# Substitutions in a minibinder against a flagellar hook associated protein

The target is a flagellar hook associated protein from Coprothermobacter, or possibly one domain of it. Its site is mostly helical, with hydrophobic side chains bordered by serines and acidic residues, and faces helices 1 and 3 of a 69-residue minibinder.

Target sequence: MDLRIGPTSGANQVNNLSKAPAKSSVDFAEALLSGYGIKLSGHASSRLVSREVFLDEERIQKIAQGIEELSKKGIREGVIILKDLAVVVGVPSRTIVTFKTPPFAKGGVFSQIDGAVILE

Starting binder: NNMREVFRMLEEKYEEVLDVYERTGDLEKAFKIFEETENELLKIKDEKVRRRGLRMLRILKKYFERKVQ

This is the structural model for those sequences.
């Protein structure tokens, strides 16, 4: 199936994402994250299903690095700040709780967070 | 670029593996997709991209193996 936005892309093509593969995309992200011992919460999974968040290999590696750094400081609930993504994590469980996308600096609030690490 | 393309290819191939297995139960066909994907990755000339692609494929394959046991 070729996902292509045609010349008549209107309301019926507002979601050019195929409905069928959204579940498979979550399985893919879970599979890759498992190589780093990282899990997804239901909330984080839904953000990937909706394609609101995209994870590539570099981002996954940085999330793993961030969890390790937060763990060394005894942080239990933390935020990993990437260039254009903030990742809320439960550190002992190595679980991604949710993602925050820009503009998270404009009135965005991280509550119940023990600390943050910035990994550009 | 090359890494973005590799990542997208791996996502597509992994989805194909899941689809084939979910619809047919055919493990041989599912593992053949992994094998063919590995051969494609081995043709990549950029050593860093090739190595990272192969690492991701190994992770995907191991995860699938656990899932089907």
């Amino acid at each position: 199936m070729d996902l292509r936005i045609g010349p008549t892309s209107g309301a019926n093509q507002v979601n050019n994402l195929s409905k069928a593969p959204a579940k498979s995309s979550v399985d893919f992200a879970e599979a890759l994250l498992s190589g780093y011992g990282i899990k997804l919460s239901g909330h984080a999974s839904s953000r990937l299903v909706s394609r609101e968040v995209f994870l590539d290999e570099e981002r996954i590696q940085k999330i793993a690095q961030g969890i390790e750094e937060l763990s060394k400081k005894g942080i239990r609930e933390g935020v990993i700040i990437l260039k254009d993504l903030a990742v809320v994590v439960g550190v002992p469980s190595r679980t991604i709780v949710t993602f925050k996308t820009p503009p998270f600096a404009k009135g965005g609030v991280f509550s119940q967070i023990d600390g943050a690490v910035i990994l550009e | 670029n090359n890494m973005r393309e590799v990542f997208r290819m791996l996502e597509e191939k992994y989805e194909e593996v899941l689809d084939v297995y979910e619809r047919t139960g055919d493990l041989e066909k599912a593992f053949k997709i992994f094998e063919e994907t590995e051969n494609e990755l081995l043709k990549i000339k950029d050593e860093k991209v090739r190595r990272r692609g192969l690492r991701m494929l190994r992770i995907l394959k191991k995860y699938f193996e656990r899932k089907v046991q």

All structures and binding effects here are computed, and none has been tested experimentally. Each trial alters the parent, meaning the best binder so far, and is compared with it.

## Trial 1: p.Met56Ile

Binder Met56, in helix 3, rests against target Leu32 and Glu57. Is binding lower or higher after p.Met56Ile?

Prediction: Lower. Isoleucine keeps both neighbors, but the binder shifts: its Lys67 gains a salt bridge to target Asp27, while its Leu10 and Leu60 lose target Phe28 and Leu32, respectively. A branched side chain may fit less easily than flexible methionine, which stays.

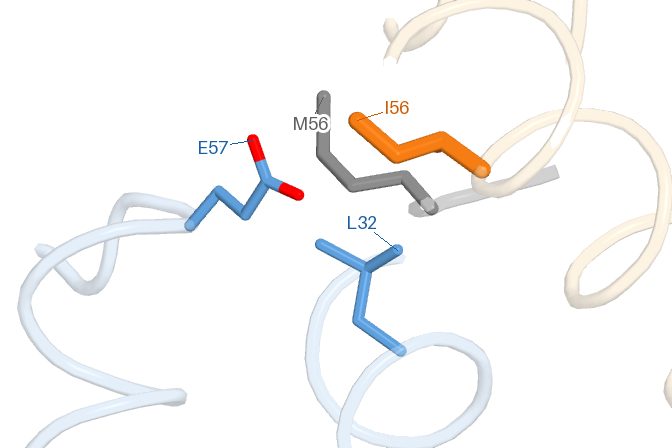
The p.Met56Ile site, with the old side chain gray, the new one orange, and target Leu32 and Glu57 blue. Only one of the repeated predictions is pictured each time, with dashes for its possible hydrogen bonds; only those that persist from model to model count as bonds in the text.

## Trial 2: p.Tyr63Lys

Binder Tyr63, in helix 3, lies against target Glu30, Ala31 and Ser34. Does p.Tyr63Lys hurt or help binding?

Prediction: It hurts greatly. No reliable binding arrangement emerges. Lysine probably cannot replace a flat ring here, despite the acidic residues nearby.

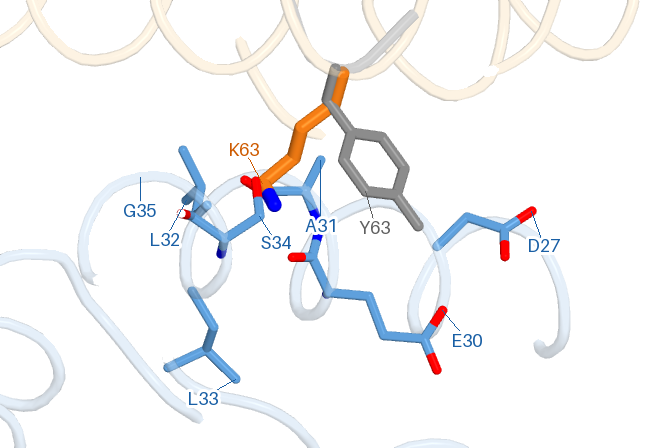
The p.Tyr63Lys variant laid onto the parent's pose, near target Glu30, Ala31 and Ser34.

## Trial 3: p.Tyr14Gln

Binder Tyr14, in helix 1, touches target Asp27, Phe28 and Ala31. Up, down or flat: where does p.Tyr14Gln take binding?

Prediction: Far down. Glutamine touches target Phe28 and hydrogen-bonds to its backbone, but loses the other partners. The binder shifts, separating its Leu18 from target Asp27 and its Tyr63 from target Glu30. A hydrogen bond apparently cannot repay the lost aromatic surface.

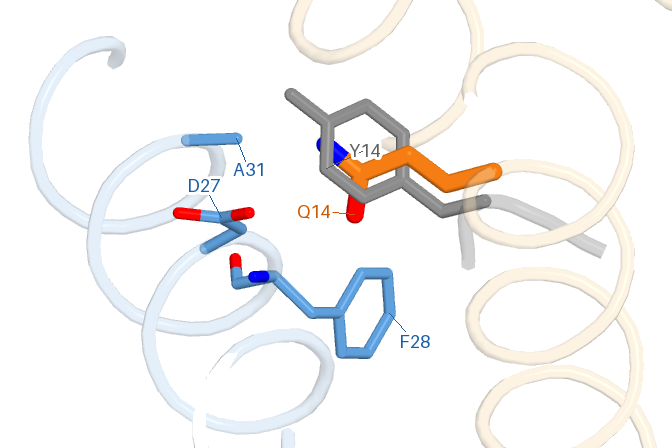
The p.Tyr14Gln site with target Asp27, Phe28 and Ala31.

## Trial 4: p.Leu60Phe

Binder Leu60, in helix 3, meets target Phe28 and Leu32. Is binding lower or higher with p.Leu60Phe?

Prediction: Much lower. The binder cannot be placed with confidence. Phenylalanine is also hydrophobic, but may be too bulky for this space.

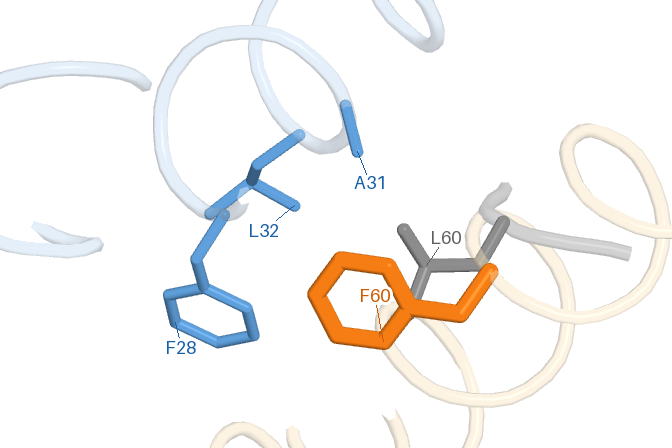
The p.Leu60Phe site with target Phe28, Ala31 and Leu32.

## Trial 5: p.Arg52Tyr

Binder Arg52, in helix 3, forms a salt bridge with target Glu57. Does p.Arg52Tyr hurt or help?

Prediction: It hurts greatly. Tyrosine touches target Asp56 and Glu57 and hydrogen-bonds to the Leu55 backbone. The pose changes, and binder Arg55 loses its packing against target Tyr36. This acidic edge seems to prefer a positive partner.

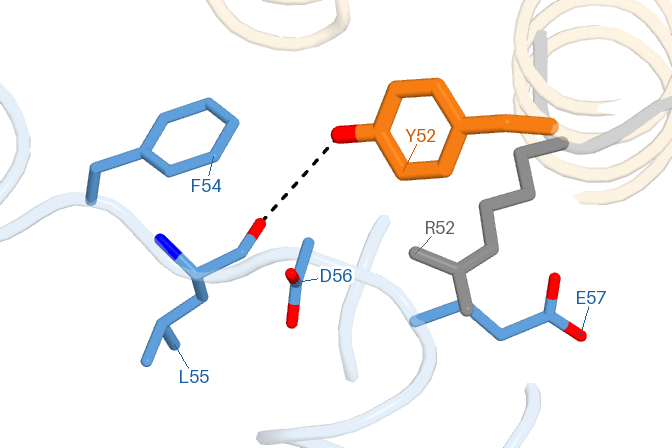
The p.Arg52Tyr site, parent laid onto the new pose, with target Leu55, Asp56 and Glu57.

## Trial 6: p.Tyr63His

The parent retains Tyr63, against target Glu30, Ala31 and Ser34. Is binding up, down or flat with p.Tyr63His?

Prediction: Essentially flat. In a shifted pose, histidine touches target Ala31 and hydrogen-bonds to Ser34. A smaller polar ring appears sufficient where lysine is not. The parent stays unchanged.

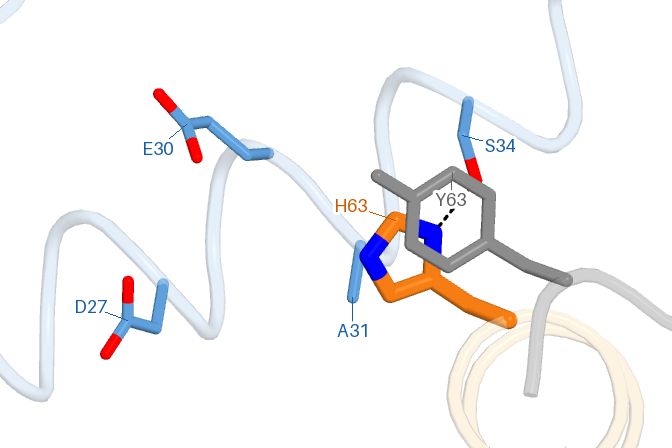
The p.Tyr63His site with target Glu30, Ala31 and Ser34.

## Trial 7: p.Phe7Ala, p.Glu11Val, p.Leu18Lys

In helix 1, binder Phe7 sits among target Phe28, Leu32 and Phe54 through Glu57. Binder Glu11 touches target Phe28, hydrogen-bonds to Ser25 and pairs with Arg51, while binder Leu18 meets target Asp27. Is binding lower or higher with alanine, valine and lysine in their places?

Prediction: Much lower. No dependable complex results. Removing the well-surrounded phenyl ring is a plausible cause, but the substitutions cannot be separated.

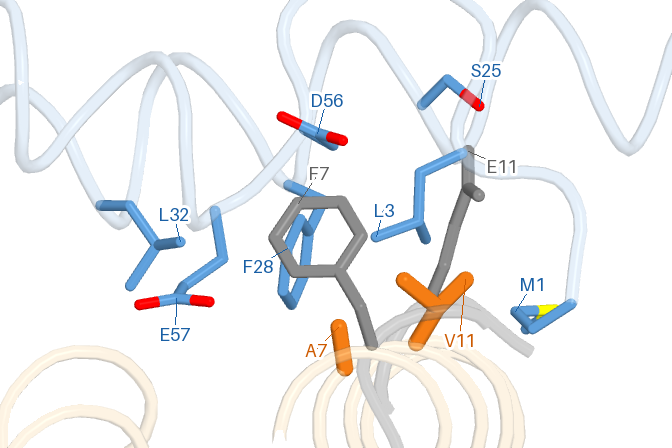
The p.Phe7Ala and p.Glu11Val sites with target Ser25, Phe28 and Leu32.

## Trial 8: p.Phe7Leu, p.Arg55Lys, p.Ile59Leu

Binder Phe7 spans target Phe28, Leu32 and the stretch around Leu55. In helix 3, binder Arg55 touches and hydrogen-bonds to target Tyr36, and binder Ile59 meets target Leu32 and Gly35. Do these conservative substitutions hurt or help?

Prediction: They hurt. The binder moves, its Leu7 reaching only target Phe28 and Asp56, and its Leu59 only Leu32. Binder Lys55 keeps the hydrogen bond and adds a salt bridge to target Glu57. Thinner hydrophobic packing may outweigh that gain.

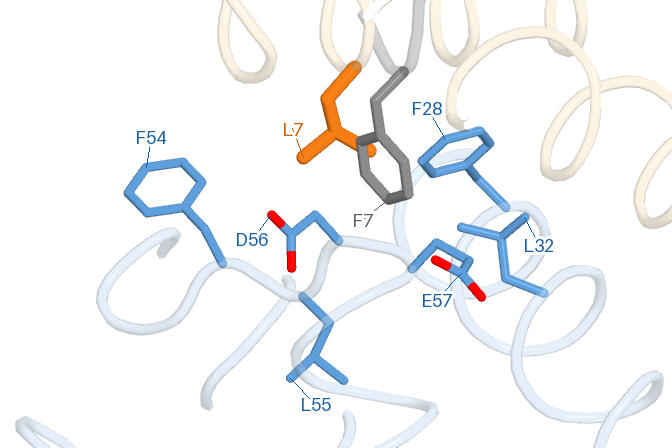
The p.Phe7Leu site with target Phe28, Leu32 and Asp56.

## Trial 9: p.Leu10Gly, p.Glu11Asn, p.Tyr63Lys

Binder Leu10 and Glu11 touch target Phe28, with Glu11 also engaging target Ser25 and Arg51. Binder Tyr63 covers target Ala31 and its neighbors. Up, down or flat: how does this combination affect binding?

Prediction: Far down. The binder's placement is uncertain. Since p.Tyr63Lys alone is very costly, the others' share is unknown, although glycine tends to destabilize helices.

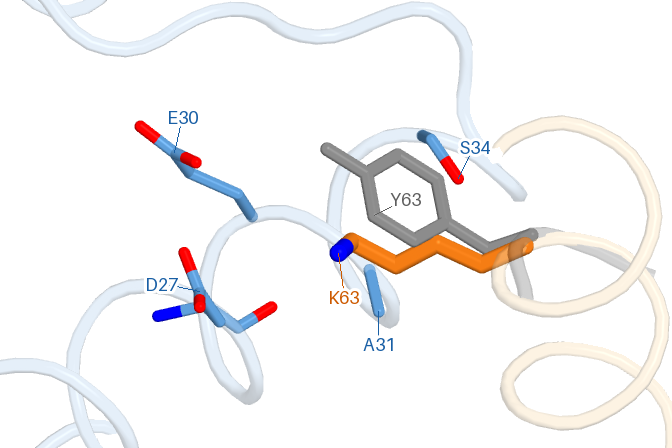
The p.Tyr63Lys site, variant laid onto the parent's pose, with target Asp27, Glu30, Ala31 and Ser34.

## Trial 10: p.Phe7Arg, p.Leu10Ala, p.Glu15Asp

Binder Phe7 and Leu10 both contact target Phe28, and binder Glu15, further along helix 1, touches target Ser24. Is binding lower or higher after these substitutions?

Prediction: Much lower. No convincing pose appears. Putting a charge among hydrophobic residues while shortening leucine probably disrupts packing, though neither effect is isolated.

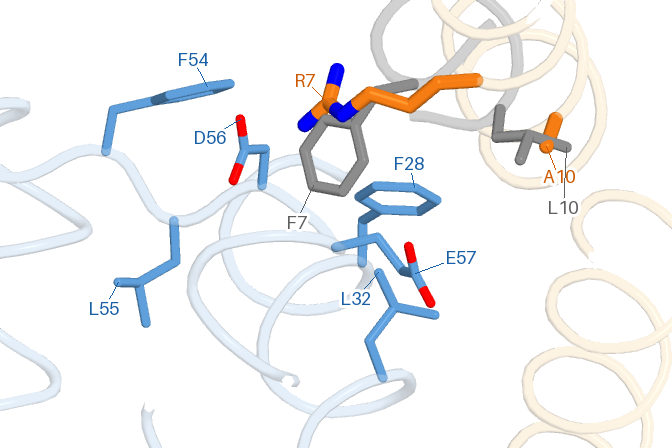
The p.Phe7Arg and p.Leu10Ala sites with target Phe28, Leu32 and Leu55.

## Trial 11: p.Lys67His

Binder Lys67, late in helix 3, only grazes target Asp27. Does p.Lys67His hurt or help?

Prediction: It hurts. Histidine makes no lasting contact, and the binder shifts. The contacts explain little, though attraction to the acidic surface may weaken.

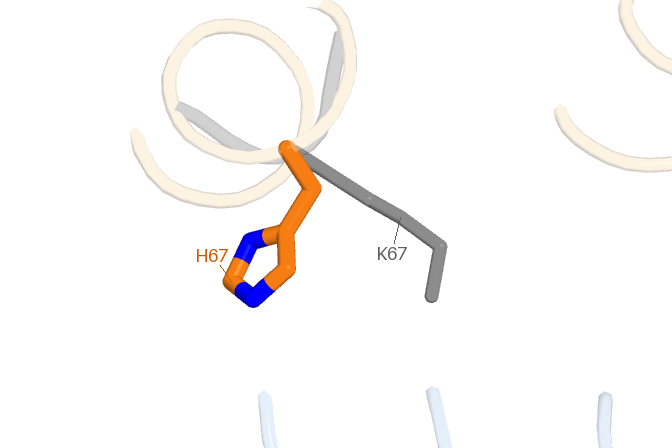
The p.Lys67His site, parent laid onto the new pose, with no target residue near enough to draw.

## Trial 12: p.Asn1Gln, p.Glu40Lys, p.Glu47Lys

Binder Asn1 lies in the terminal loop, Glu40 in helix 2 and Glu47 in helix 3, none consistently touching the target. Is binding up, down or flat after these substitutions?

Prediction: Up. The new residues also lack stable target contacts, so direct interactions do not explain the gain. A more positive binder might suit the acidic site. All three substitutions pass into the new parent.

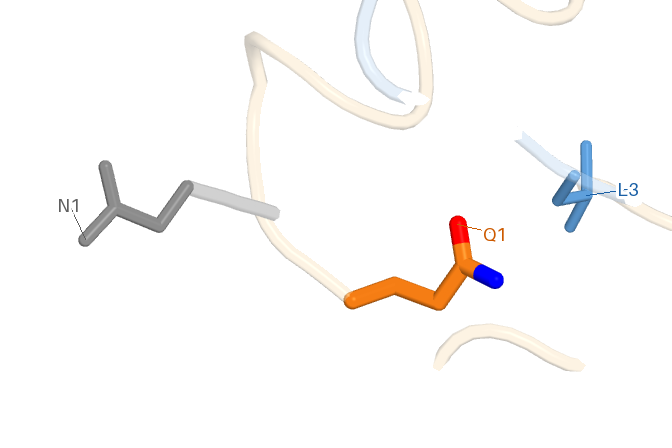
The p.Asn1Gln site, previous parent laid onto the new pose, with target Leu3.

## Trial 13: p.Glu11Asp

In this parent, binder Glu11 leans on target Phe28. Is binding lower or higher after p.Glu11Asp?

Prediction: Much lower. Aspartate keeps the charge and the contact, but the pose moves. Shorter reach or weaker helix preference may matter, as contacts alone do not explain so large a loss.

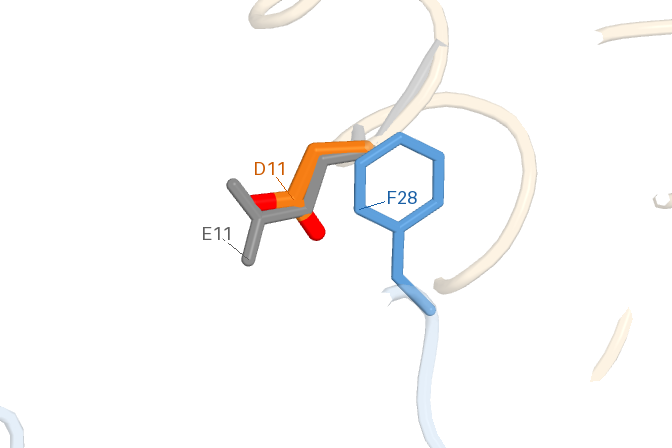
The p.Glu11Asp site, parent laid onto the new pose, with target Phe28.

## Trial 14: p.Glu15His, p.Met56Glu, p.Lys67Arg

Binder Glu15 touches target Ser24, binder Met56 meets target Leu32 and Glu57, and binder Lys67 brushes target Asp27. Does this combination hurt or help?

Prediction: It hurts. In the shifted binder, His15 hydrogen-bonds to the target's Ser24 backbone, Arg67 pairs with target Asp27, and Arg52 reaches target Gln61. However, binder Glu56 puts negative charge against target Leu32 and near Glu57, which may outweigh those additions.

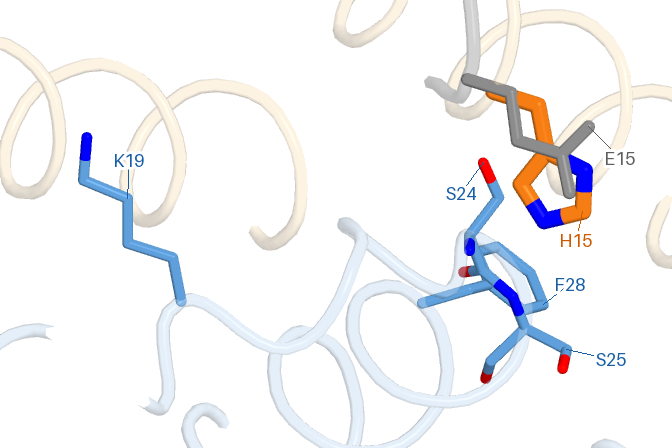
The p.Glu15His site with target Lys19, Ser24, Ser25 and Phe28.

## Trial 15: p.Glu15Ser

Binder Glu15 rests against target Ser24 without a hydrogen bond. Up, down or flat: what does p.Glu15Ser do to binding?

Prediction: Up. Serine hydrogen-bonds to target Ser24, and binder Glu11 gains packing against target Ser25. A small hydroxyl side chain probably fits this polar edge more closely. This variant becomes the parent.

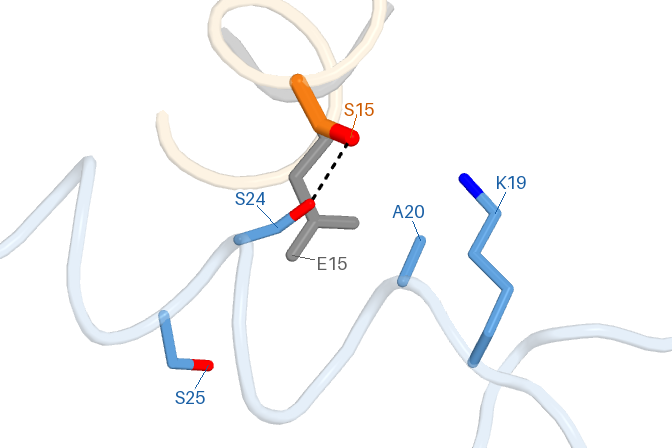
The p.Glu15Ser site with target Ala20, Ser24 and Ser25.

## Trial 16: p.Phe7Tyr, p.Arg8Val, p.Tyr63Trp

Binder Phe7 now contacts target Phe28, Leu32, Leu55 through Glu57, and Ile60. Neighboring binder Arg8 has no regular target partner, and binder Tyr63 touches target Ala31 and Ser34. Is binding lower or higher after these substitutions?

Prediction: Lower. Binder Tyr7 hydrogen-bonds to the target's Leu55 backbone and trades target Ile60 for Phe54. Binder Trp63 hydrogen-bonds to target Asp27, while binder Val8 and Ser15 reach target Ser18 and Ala20, respectively. Yet binder Met3 loses target Glu57, and binder Tyr14 loses target Ala31. The larger aromatics may disturb existing packing, but no single cause is established.

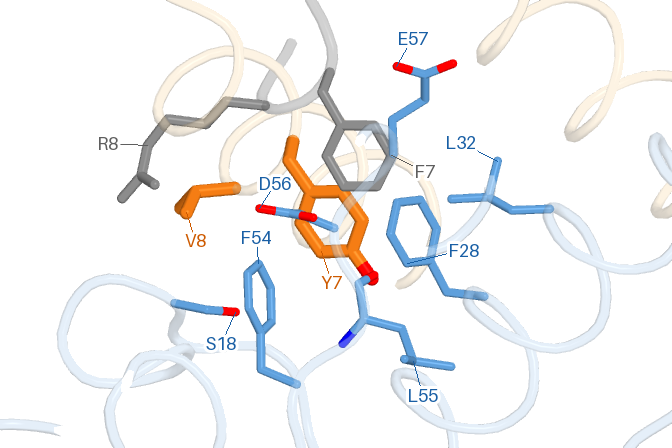
The p.Phe7Tyr and p.Arg8Val sites with target Ser18, Phe28 and Leu55.

## Trial 17: p.Leu10Trp, p.Glu11Leu, p.Tyr63Asn

Binder Leu10 and Glu11 adjoin target Phe28, Glu11 also hydrogen-bonding to target Ser25. Binder Tyr63 meets target Ala31 and Ser34. Does this combination hurt or help?

Prediction: It hurts greatly. No trustworthy arrangement is found. Crowding by tryptophan, a lost hydrogen bond and the missing tyrosine ring could each contribute.

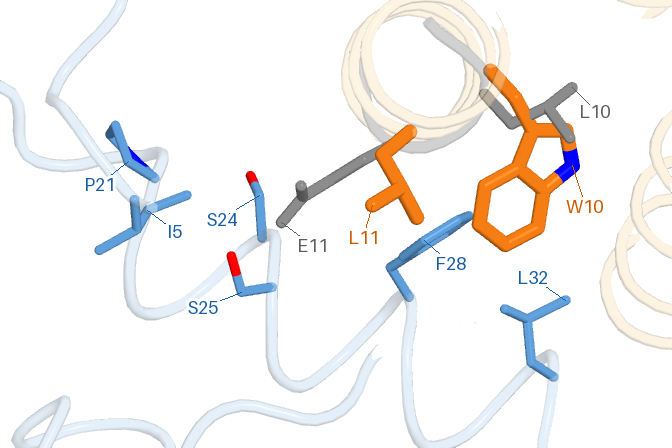
The p.Glu11Leu and p.Leu10Trp sites, variant laid onto the parent's pose, with target Ser25, Phe28 and Leu32.

## What the target wants from a binder

The best design carries p.Asn1Gln, p.Glu15Ser, p.Glu40Lys and p.Glu47Lys. It has a confidently modeled interface and is predicted to bind far better than the starting binder.

Final binder: QNMREVFRMLEEKYSEVLDVYERTGDLEKAFKIFEETENKLLKIKDKKVRRRGLRMLRILKKYFERKVQ

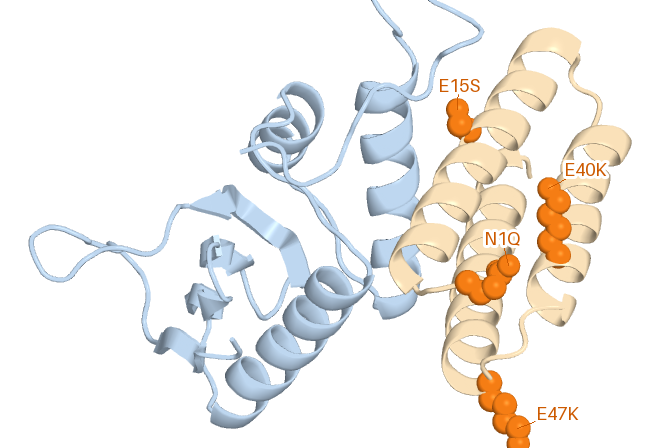
The final complex, with the target pale blue, the binder pale orange and the substituted side chains as orange spheres.

The predictions favor a closely fitted hydrophobic center, with binder Phe7, Leu10, Met56, Ile59 and Leu60 around target Phe28 and Leu32. Beside it they favor rings: Tyr14, and tyrosine or histidine at binder position 63. Evidence for binder positions 7, 10 and 59 comes only from contacts and combined substitutions.

At the rim, they favor binder Glu11 near target Ser25, a small hydrogen-bonding Ser15 facing target Ser24, and positive Arg52 opposite target Glu57. Keeping binder Lys67 is preferred, and added positive charge outside the interface may help.

They discourage, on the binder, isoleucine at 56, phenylalanine's bulk at 60, lysine at 63, glutamine at 14, a shorter acid at 11 and probably negative charge at 56. New hydrogen bonds or salt bridges do not appear to compensate for disturbed central packing.